Editing a minibinder against the phosphohydrolase YmfB

The target was the Nudix-like NDP and NTP phosphohydrolase YmfB from Myxococcota.

Target sequence: MVANVGALGDNADMSFPATLVVLVIVTHQGRYLVVQEHDGSWYLPAGRVEHGESLLDAAVRETAEEAGIAVEPTGIIGLDQEWPNGGVRIRVCFEGRPSADPTPKSAADEHTLGARWVTKDELRTMRLRGVDVLAWVERYESGARLPCSAFVWYGT

Starting binder: QMSPEQRARLRALLERSAKMFEDGLAANPDGDSVESLQRAEYRDPDDEGPDYDEIFTVPRAEVLAHLAEVRALLAQ

Predicted complex (target, then binder):
């Protein structure tokens, strides 16, 4: 009798759902890229990693969708973790720079109302979606980062 | 150019934003500011930010300007 373990393993297991999110500190000429949420508040380019997508690909995709900016990731600023109801959320903050025309989108769509390049002083006066925007900028400015090669992708 | 599905998604997001601030204005009709709360009922279901109830105190003038902008977008 071989597989009783499999049948018994159908009960409530110890796994829990996980949400992977990327954020990106994109810099250009001493300014930071921010996007406007549909409630009018400002945030970093950010979003959920999609099925089959690497963290780096998600960072590039989200920045293009939310801000209209082609970004080159240049490092990893850090990670954070929280336990929302029903699972865990892991966020990875990348740094990057524009790889093409740095003109951000100006028309609203299902992703954002638009995007802007702002100074750190402007960030302090804007209505930010959360205090984590300035916290990530401060961490970026501290110089703490890992190379993108610290992330190893085994897909595709 | 947005697909019909993308346009519907934008409309839903704009309507959710407007409702949050309209409810805030109704709750404090004479105040100089409106509390904006990321409650579950106003949260975008695709929200990737921290899962918390954070109250933002937004000047009434900014709320009204945002609602005017949202209503203009919805009229397109």
């Amino acid at each position: 009798m071989v597989a009783n373990v499999g049948a018994l393993g159908d009960n409530a297991d110890m796994s829990f759902p996980a949400t992977l999110v990327v954020l990106v500190i994109v810099t250009h000429q001493g300014r930071y890229l921010v996007v406007q949420e549909h409630d009018g508040s400002w945030y970093l380019p950010a979003g959920r990693v999609e099925h089959g997508e690497s963290l780096l690909d998600a960072a590039v995709r989200e920045t293009a969708e939310e801000a209209g900016i082609a970004v080159e990731p240049t490092g990893i600023i850090g990670l954070d973790q929280e336990w929302p109801n029903g699972g865990v959320r892991i966020r990875v903050c990348f740094e990057g720079r524009p790889s093409a025309d740095p003109t951000p989108k100006s028309a609203a769509d299902e992703h954002t109302l638009g995007a802007r390049w702002v100074t750190k002083d402007e960030l302090r006066t804007m209505r930010l979606r959360g205090v984590d925007v300035l916290a990530w900028v401060e961490r970026y400015e501290s110089g703490a980062r890992l190379p993108c090669s610290a992330f190893v992708w085994y897909g595709t | 150019q947005m697909s019909p599905e993308q346009r519907a998604r934008l409309r839903a997001l704009l309507e959710r934003s407007a409702k949050m601030f309209e409810d805030g204005l109704a709750a404090n009709p004479d105040g100089d500011s409106v509390e904006s709360l990321q409650r579950a009922e106003y949260r975008d279901p695709d929200d990737e930010g921290p899962d918390y109830d954070e109250i933002f105190t937004v000047p009434r003038a900014e709320v009204l300007a945002h609602l005017a902008e949202v209503r203009a977008l919805l009229a397109q």

All structures and binding effects described here were predicted by computer, and none was measured.

The first candidate carried Gln6→Val + Asp47→Gln + Asp51→Phe + His66→Met. In the binder's first helix, Gln6 had hydrogen-bonded to target Glu110, and in its second, His66 had bonded to the backbone of target His38. In a binder loop, Asp47 had formed a salt bridge with target Arg129, while Asp51 had only grazed the surface. Predicted binding was far weaker than for the starting design. No reliable complex emerged, perhaps because several polar links were removed together.

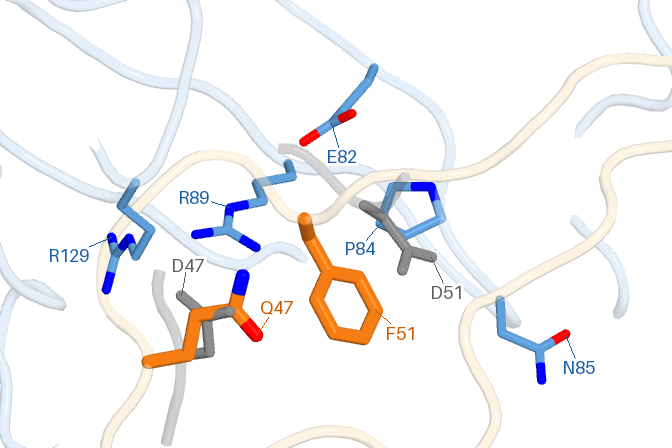
Asp51→Phe and Asp47→Gln near target Asn85, Arg89 and Arg129, with old side chains gray, new ones orange and target residues blue. Dashes in these pictures mark polar contacts in a single prediction; a bond that most other predictions lack is treated as absent in the text.

Next came Arg9→Met alone, replacing a first-helix side chain that had rested against target Glu110. Predicted binding became far weaker, and the binder could not be placed with confidence. Methionine is long but neutral, so a positive charge beside this acidic target loop may have mattered.

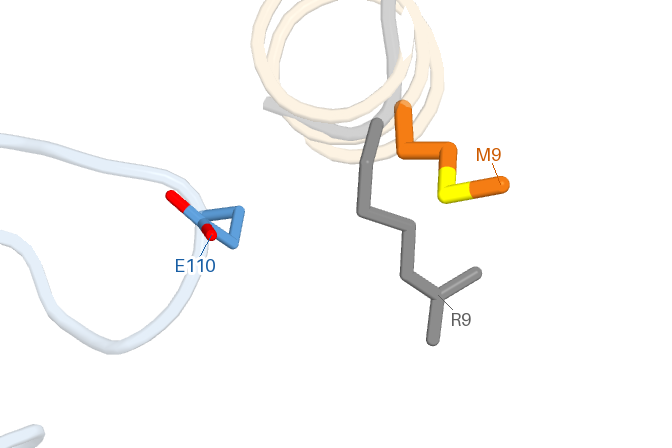
Arg9→Met, overlaid on the earlier pose beside target Glu110.

Lys19→Glu + Glu48→Asp changed a helix residue with no lasting target contact and a loop residue that had leaned on target Arg48. The result was far weaker predicted binding, with an uncertain pose. The contacts did not explain it, although the charge reversal at 19 could have affected the binder's helix or its overall attraction to the target.

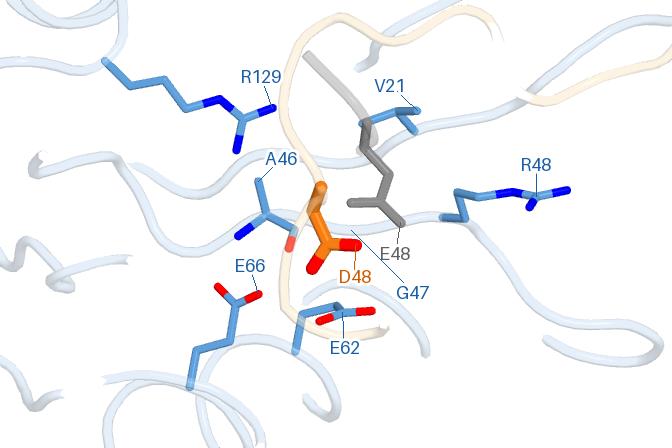
Glu48→Asp near target Arg48 and Arg129.

The following candidate combined Leu10→Glu + Ser17→Gln + Asp46→Asn + His66→Arg. Binder Leu10 had touched target Asp109, Ser17 and His66 had bonded to the backbone of target His38, and Asp46 had brushed target Arg48. Predicted binding was much weaker, and no dependable pose was found. An acid beside target Asp109 could have been repelled, and the longer side chains may have disrupted the backbone bonds.

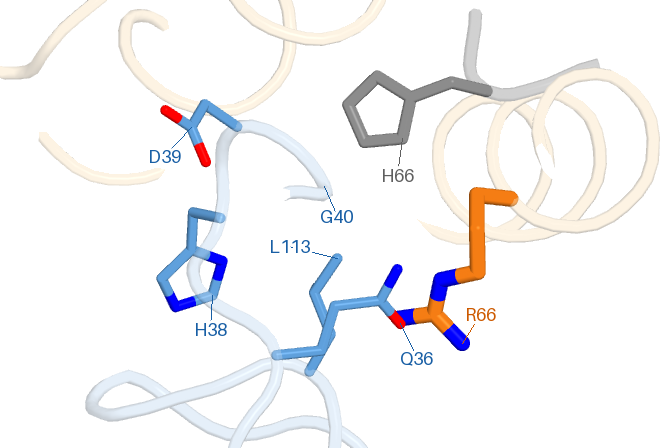
His66→Arg near target His38, Asp39 and Gly40.

Gln6→Arg + Arg9→Asn + Leu13→Asp + Leu14→Arg rewrote one face of the binder's first helix. The first three residues had met target Glu110, and both leucines had lain near target His38. This candidate was predicted to bind far more weakly and had no trustworthy placement. Losing Arg9 had already proved costly, and charges in place of the leucines may have compounded that.

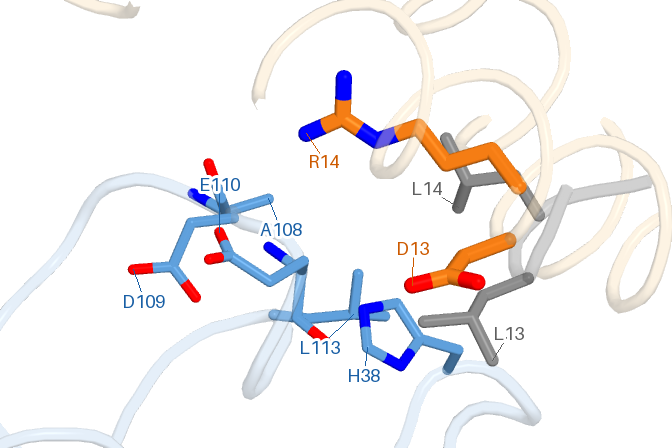
Leu13→Asp and Leu14→Arg, overlaid on the earlier pose near target His38, Glu110 and Leu113.

In Leu10→Phe + Glu48→Asp, the outgoing binder residues had touched target Asp109 and Arg48, respectively. Predicted binding was stronger, and this became the best design so far. Phe10 spread across target His38, Ala108, Asp109 and Glu110, while Asp48 formed a salt bridge with target Arg48. The broad ring probably covered this surface better, and the shorter acid apparently lined up with the arginine, though their shares could not be separated. Asp48 was evidently acceptable here, which cast suspicion on Lys19→Glu in the earlier pairing.

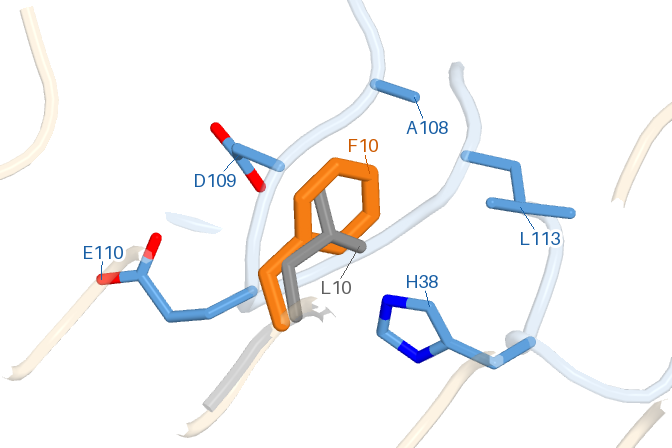
Leu10→Phe against target His38, Ala108, Asp109 and Glu110.

Val70→Leu enlarged a second-helix residue that had just reached target His38. Predicted binding was about the same, so the edit was not kept. Leucine made equally faint contact, suggesting that extra bulk found little to grip.

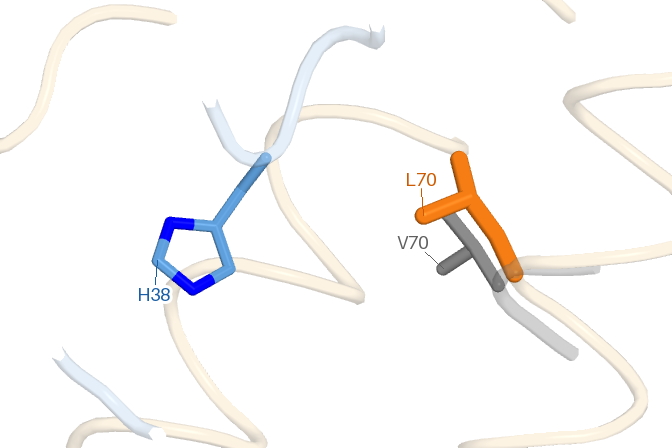
Val70→Leu beside target His38.

Gln38→Asn shortened a side chain in the binder's first strand that had made no regular target contact. It left predicted binding essentially unchanged and was set aside. The asparagine skimmed target Arg129, apparently too lightly to matter.

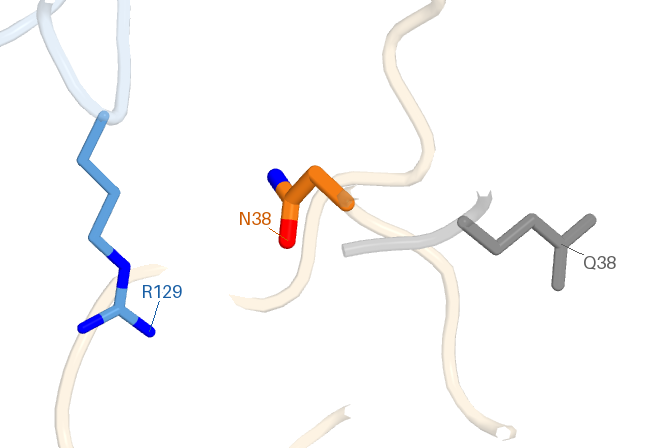
Gln38→Asn near target Arg129, with the old binder overlaid on the new pose.

Phe21→His exchanged one ring for another in the first helix, where phenylalanine had only brushed target Asp39 and Arg127. Stronger predicted binding made this the best design so far. His21 settled against target Asp39 and hydrogen-bonded to its backbone and to target Arg127, while binder Phe56 gained contact with target Arg129. Histidine's ring nitrogens can donate and accept hydrogen bonds, which likely suited this polar spot better than a hydrocarbon ring.

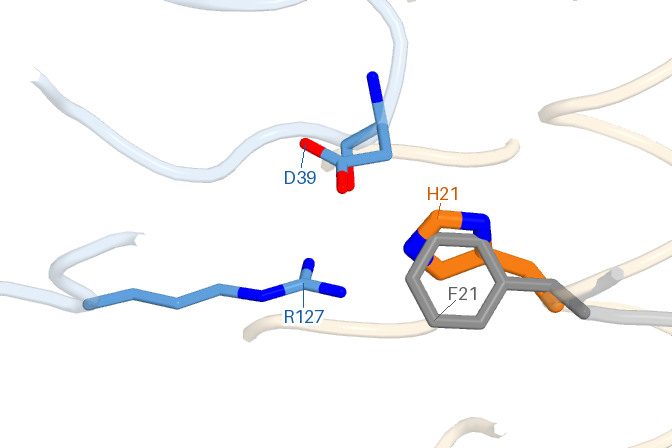
Phe21→His beside target Asp39 and Arg127.

Glu69→Gln removed a charge from the second helix, at a residue that had grazed target Gln36. Predicted binding hardly moved, and the edit was dropped. The glutamine made no persistent contact, so this position probably contributed little.

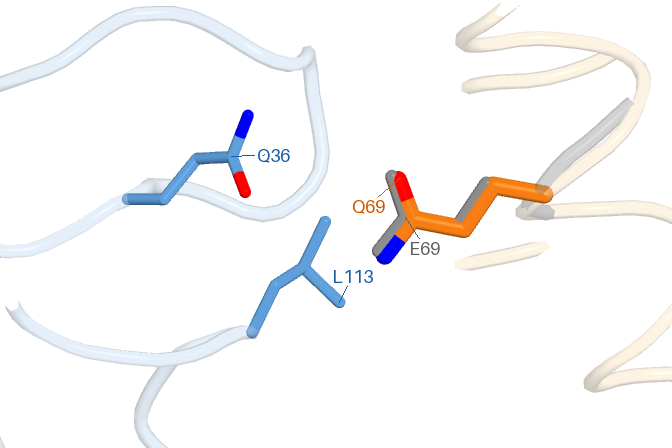
Glu69→Gln near target Gln36 and Leu113.

Then came His21→Trp + Asp48→Glu + Tyr52→Ile + His66→Leu. The binder's histidines had bonded to the backbone of the target's His38 to Gly40 stretch, Asp48 had engaged target Arg48 and Arg89, and loop residue Tyr52 had hydrogen-bonded to target Arg91. Binding was predicted to be far weaker, with no convincing complex. Each edit removed or altered a polar link, so none could be singled out.

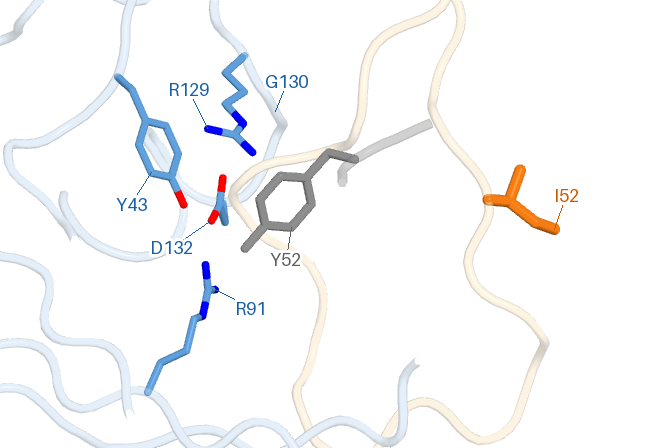
Tyr52→Ile, overlaid on the earlier pose near target Arg91 and Asp132.

Leu14→Arg + Pro50→Asn replaced binder residues with only light contacts, the leucine near target His38 and Leu113 and the proline near target Arg89 and Arg91. Predicted binding was far weaker, and the pose became unreliable. Such faint contacts offered little explanation. The leucine may have supported the binder's core, or the proline may have stiffened its loop.

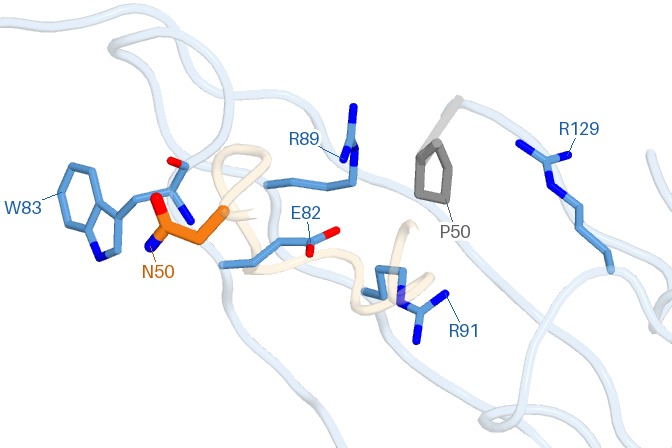
Pro50→Asn, overlaid on the earlier pose near target Glu82, Arg89 and Arg91.

Phe10→Ile altered the binder residue lying across target His38 and Ala108 to Glu110. This edit alone made predicted binding far weaker, leaving no credible placement. Greasiness was apparently not enough. Isoleucine lacks the broad ring and, unlike the original leucine, branches next to the backbone, which may have fitted this helical site poorly.

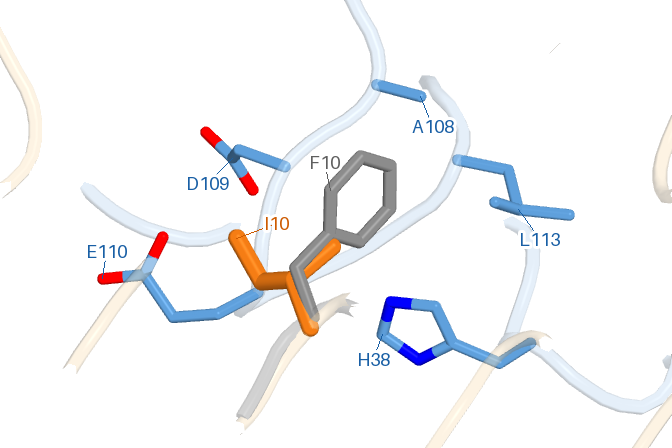
Phe10→Ile, overlaid on the earlier pose near target His38, Ala108, Asp109 and Glu110.

Another candidate carried Gln6→Phe + Phe10→Gln + Tyr52→Ala + Glu69→His. Binder Gln6 and Phe10 had held the target loop around Glu110, Tyr52 had met target Arg91 and Asp132, and Glu69 had skimmed target Gln36. Much weaker predicted binding followed, without a dependable pose. Losing the ring at 10 was a plausible cause, though the side-chain hydrogen bonds from 6 and 52 were removed too.

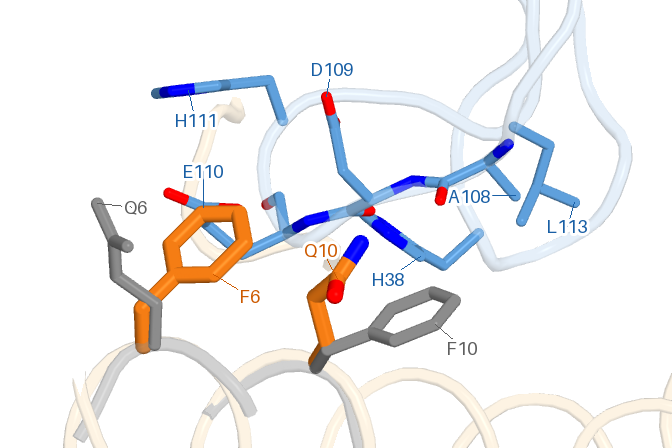
Phe10→Gln and Gln6→Phe, overlaid on the earlier pose near target His38, Asp109 and Glu110.

Ala12→Arg + Ser36→Val + Gln38→Asn + Glu69→Thr changed binder residues that had stayed clear of the target, apart from Glu69's glancing contact with target Gln36. Predicted binding was stronger, and all four edits passed into the best design so far. Binder Asn38 hydrogen-bonded to target Asp39, Val36 brushed target Arg127, and the unedited Arg9 bonded to the backbone of target Glu110. Since Asn38 had made no difference alone, the gain probably depended on its surroundings or on the other edits. Valine, for instance, tends to stabilize strands.

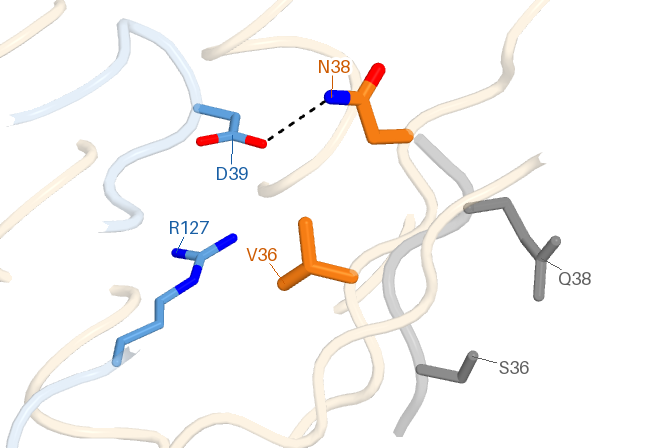
Gln38→Asn and Ser36→Val near target Asp39 and Arg127, with the old binder overlaid on the new pose.

Arg9→Phe + Asp47→Gly removed the binder arginine that had bonded to target Glu110's backbone and a loop acid that had lightly touched target Arg48. Predicted binding came out weaker. Phe9 only grazed the glutamate, and binder Asp48 switched its salt bridge from target Arg48 to Arg129. The result fitted a preference for arginine at 9, although glycine may also have loosened the loop.

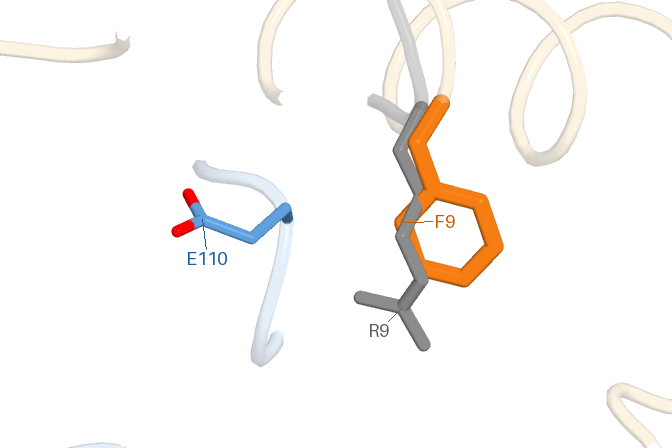
Arg9→Phe beside target Glu110.

In Gln6→Arg + Glu54→Asp, binder Gln6 had hydrogen-bonded to target Glu110, and Glu54, in the second strand, had sat near the like charge of target Asp39. There was no real change in predicted binding, and neither edit was kept. Arg6 formed a salt bridge with target Glu110 and Asp54 withdrew from the target, but the hydrogen bonds from binder Arg9 and Asn38 disappeared. Gains and losses may have cancelled.

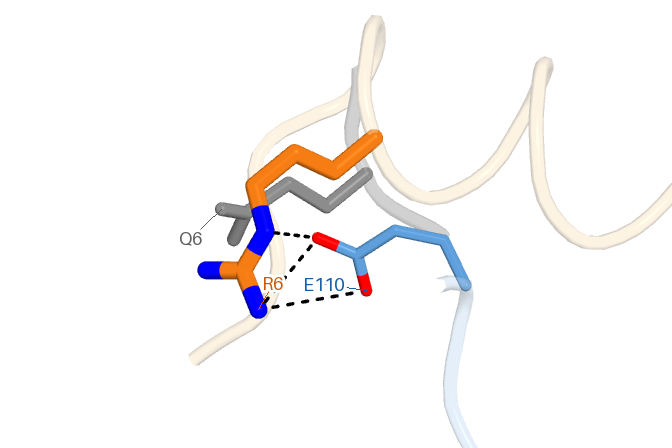
Gln6→Arg beside target Glu110.

Met2→Arg + Ser3→Thr + Leu13→Asn + Leu37→Val came next. Near the binder's N-terminus, Met2 had rested on target Asp109 and Glu110, while Leu13 had touched target His38 and the other two had made no lasting contact. The combination gave stronger predicted binding and became the best design so far. Arg2 formed a salt bridge with target Glu110, Asn13 still touched target His38, and binder Asp47 and Glu54 both paired with target Arg129, although Arg9 lost its hydrogen bond. Better charge matching was a likely reason, but no edit was isolated.

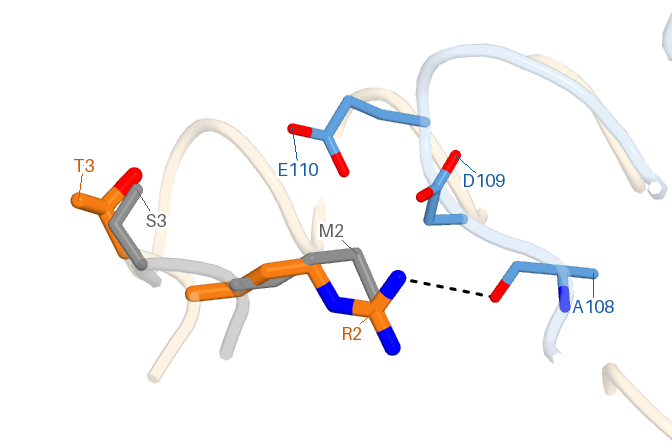
Met2→Arg and Ser3→Thr near target Ala108, Asp109 and Glu110.

Phe10→Met + Leu14→Val + Val36→Pro + Pro45→Val replaced the binder ring covering target His38 and Ala108 to Glu110, along with residues that had brushed target His38, Arg127 and Arg48, respectively. Predicted binding was far weaker. The binder shifted, Met10 lay against target Glu110 and His111, and Arg2 left target Glu110 for other acids. Flexible methionine may have failed to hold the helix in place, and proline could have distorted the first strand.

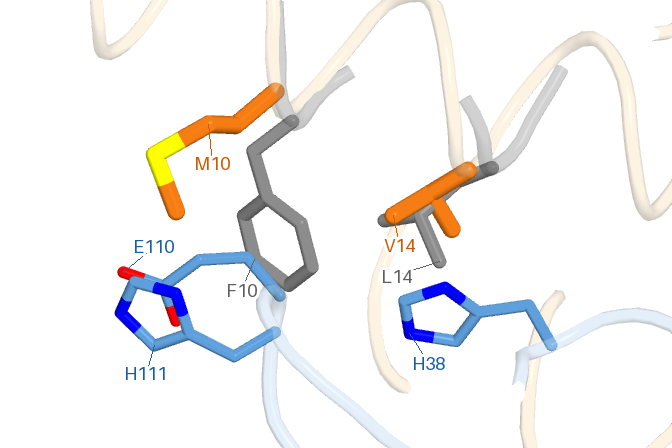
Phe10→Met and Leu14→Val near target His38, Glu110 and His111, with the old binder overlaid on the new pose.

The best design overall was therefore the one produced by Met2→Arg + Ser3→Thr + Leu13→Asn + Leu37→Val. It also inherited Phe10, Arg12, His21, Val36, Asn38, Asp48 and Thr69. Its interface was modelled with confidence, and its predicted binding was far stronger than the starting design's.

Final binder: QRTPEQRARFRRNLERSAKMHEDGLAANPDGDSVEVVNRAEYRDPDDDGPDYDEIFTVPRAEVLAHLATVRALLAQ

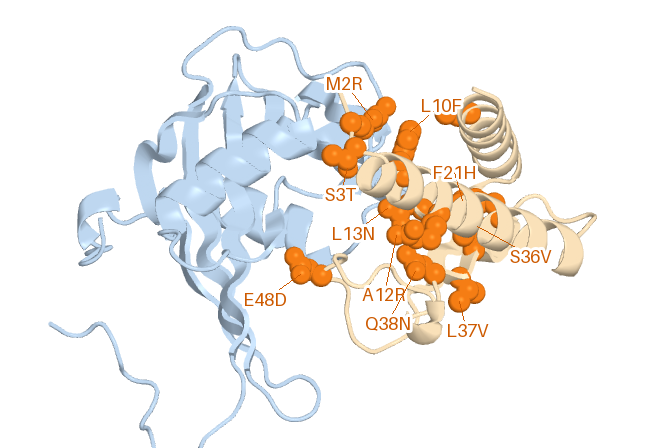
The whole final complex, with the target pale blue, the binder pale orange and side chains that differ from the start shown as orange spheres.

Taken together, the predictions favored a binder that met three parts of this target. At the acidic loop around target Glu110, they favored a broad aromatic ring at binder position 10, with positive or hydrogen-bonding neighbors in Arg2, Gln6 and Arg9. Around target His38 and Asp39, they favored compact polar side chains, with binder Ser17, His21 and His66 bonding to the backbone and His21 also reaching target Arg127. At the target's arginines, they favored acids, with binder Asp48 facing Arg48, Asp47 and Glu54 facing Arg129, and Glu62 facing Arg127.

The clearest things to avoid, each tested alone, were methionine at binder position 9 and isoleucine at 10. Replacing His66 or Tyr52, or putting arginine at 14, also went with far weaker predicted binding, though always alongside other edits. Conservative changes at the fringe, at binder positions 69 and 70, made little predicted difference.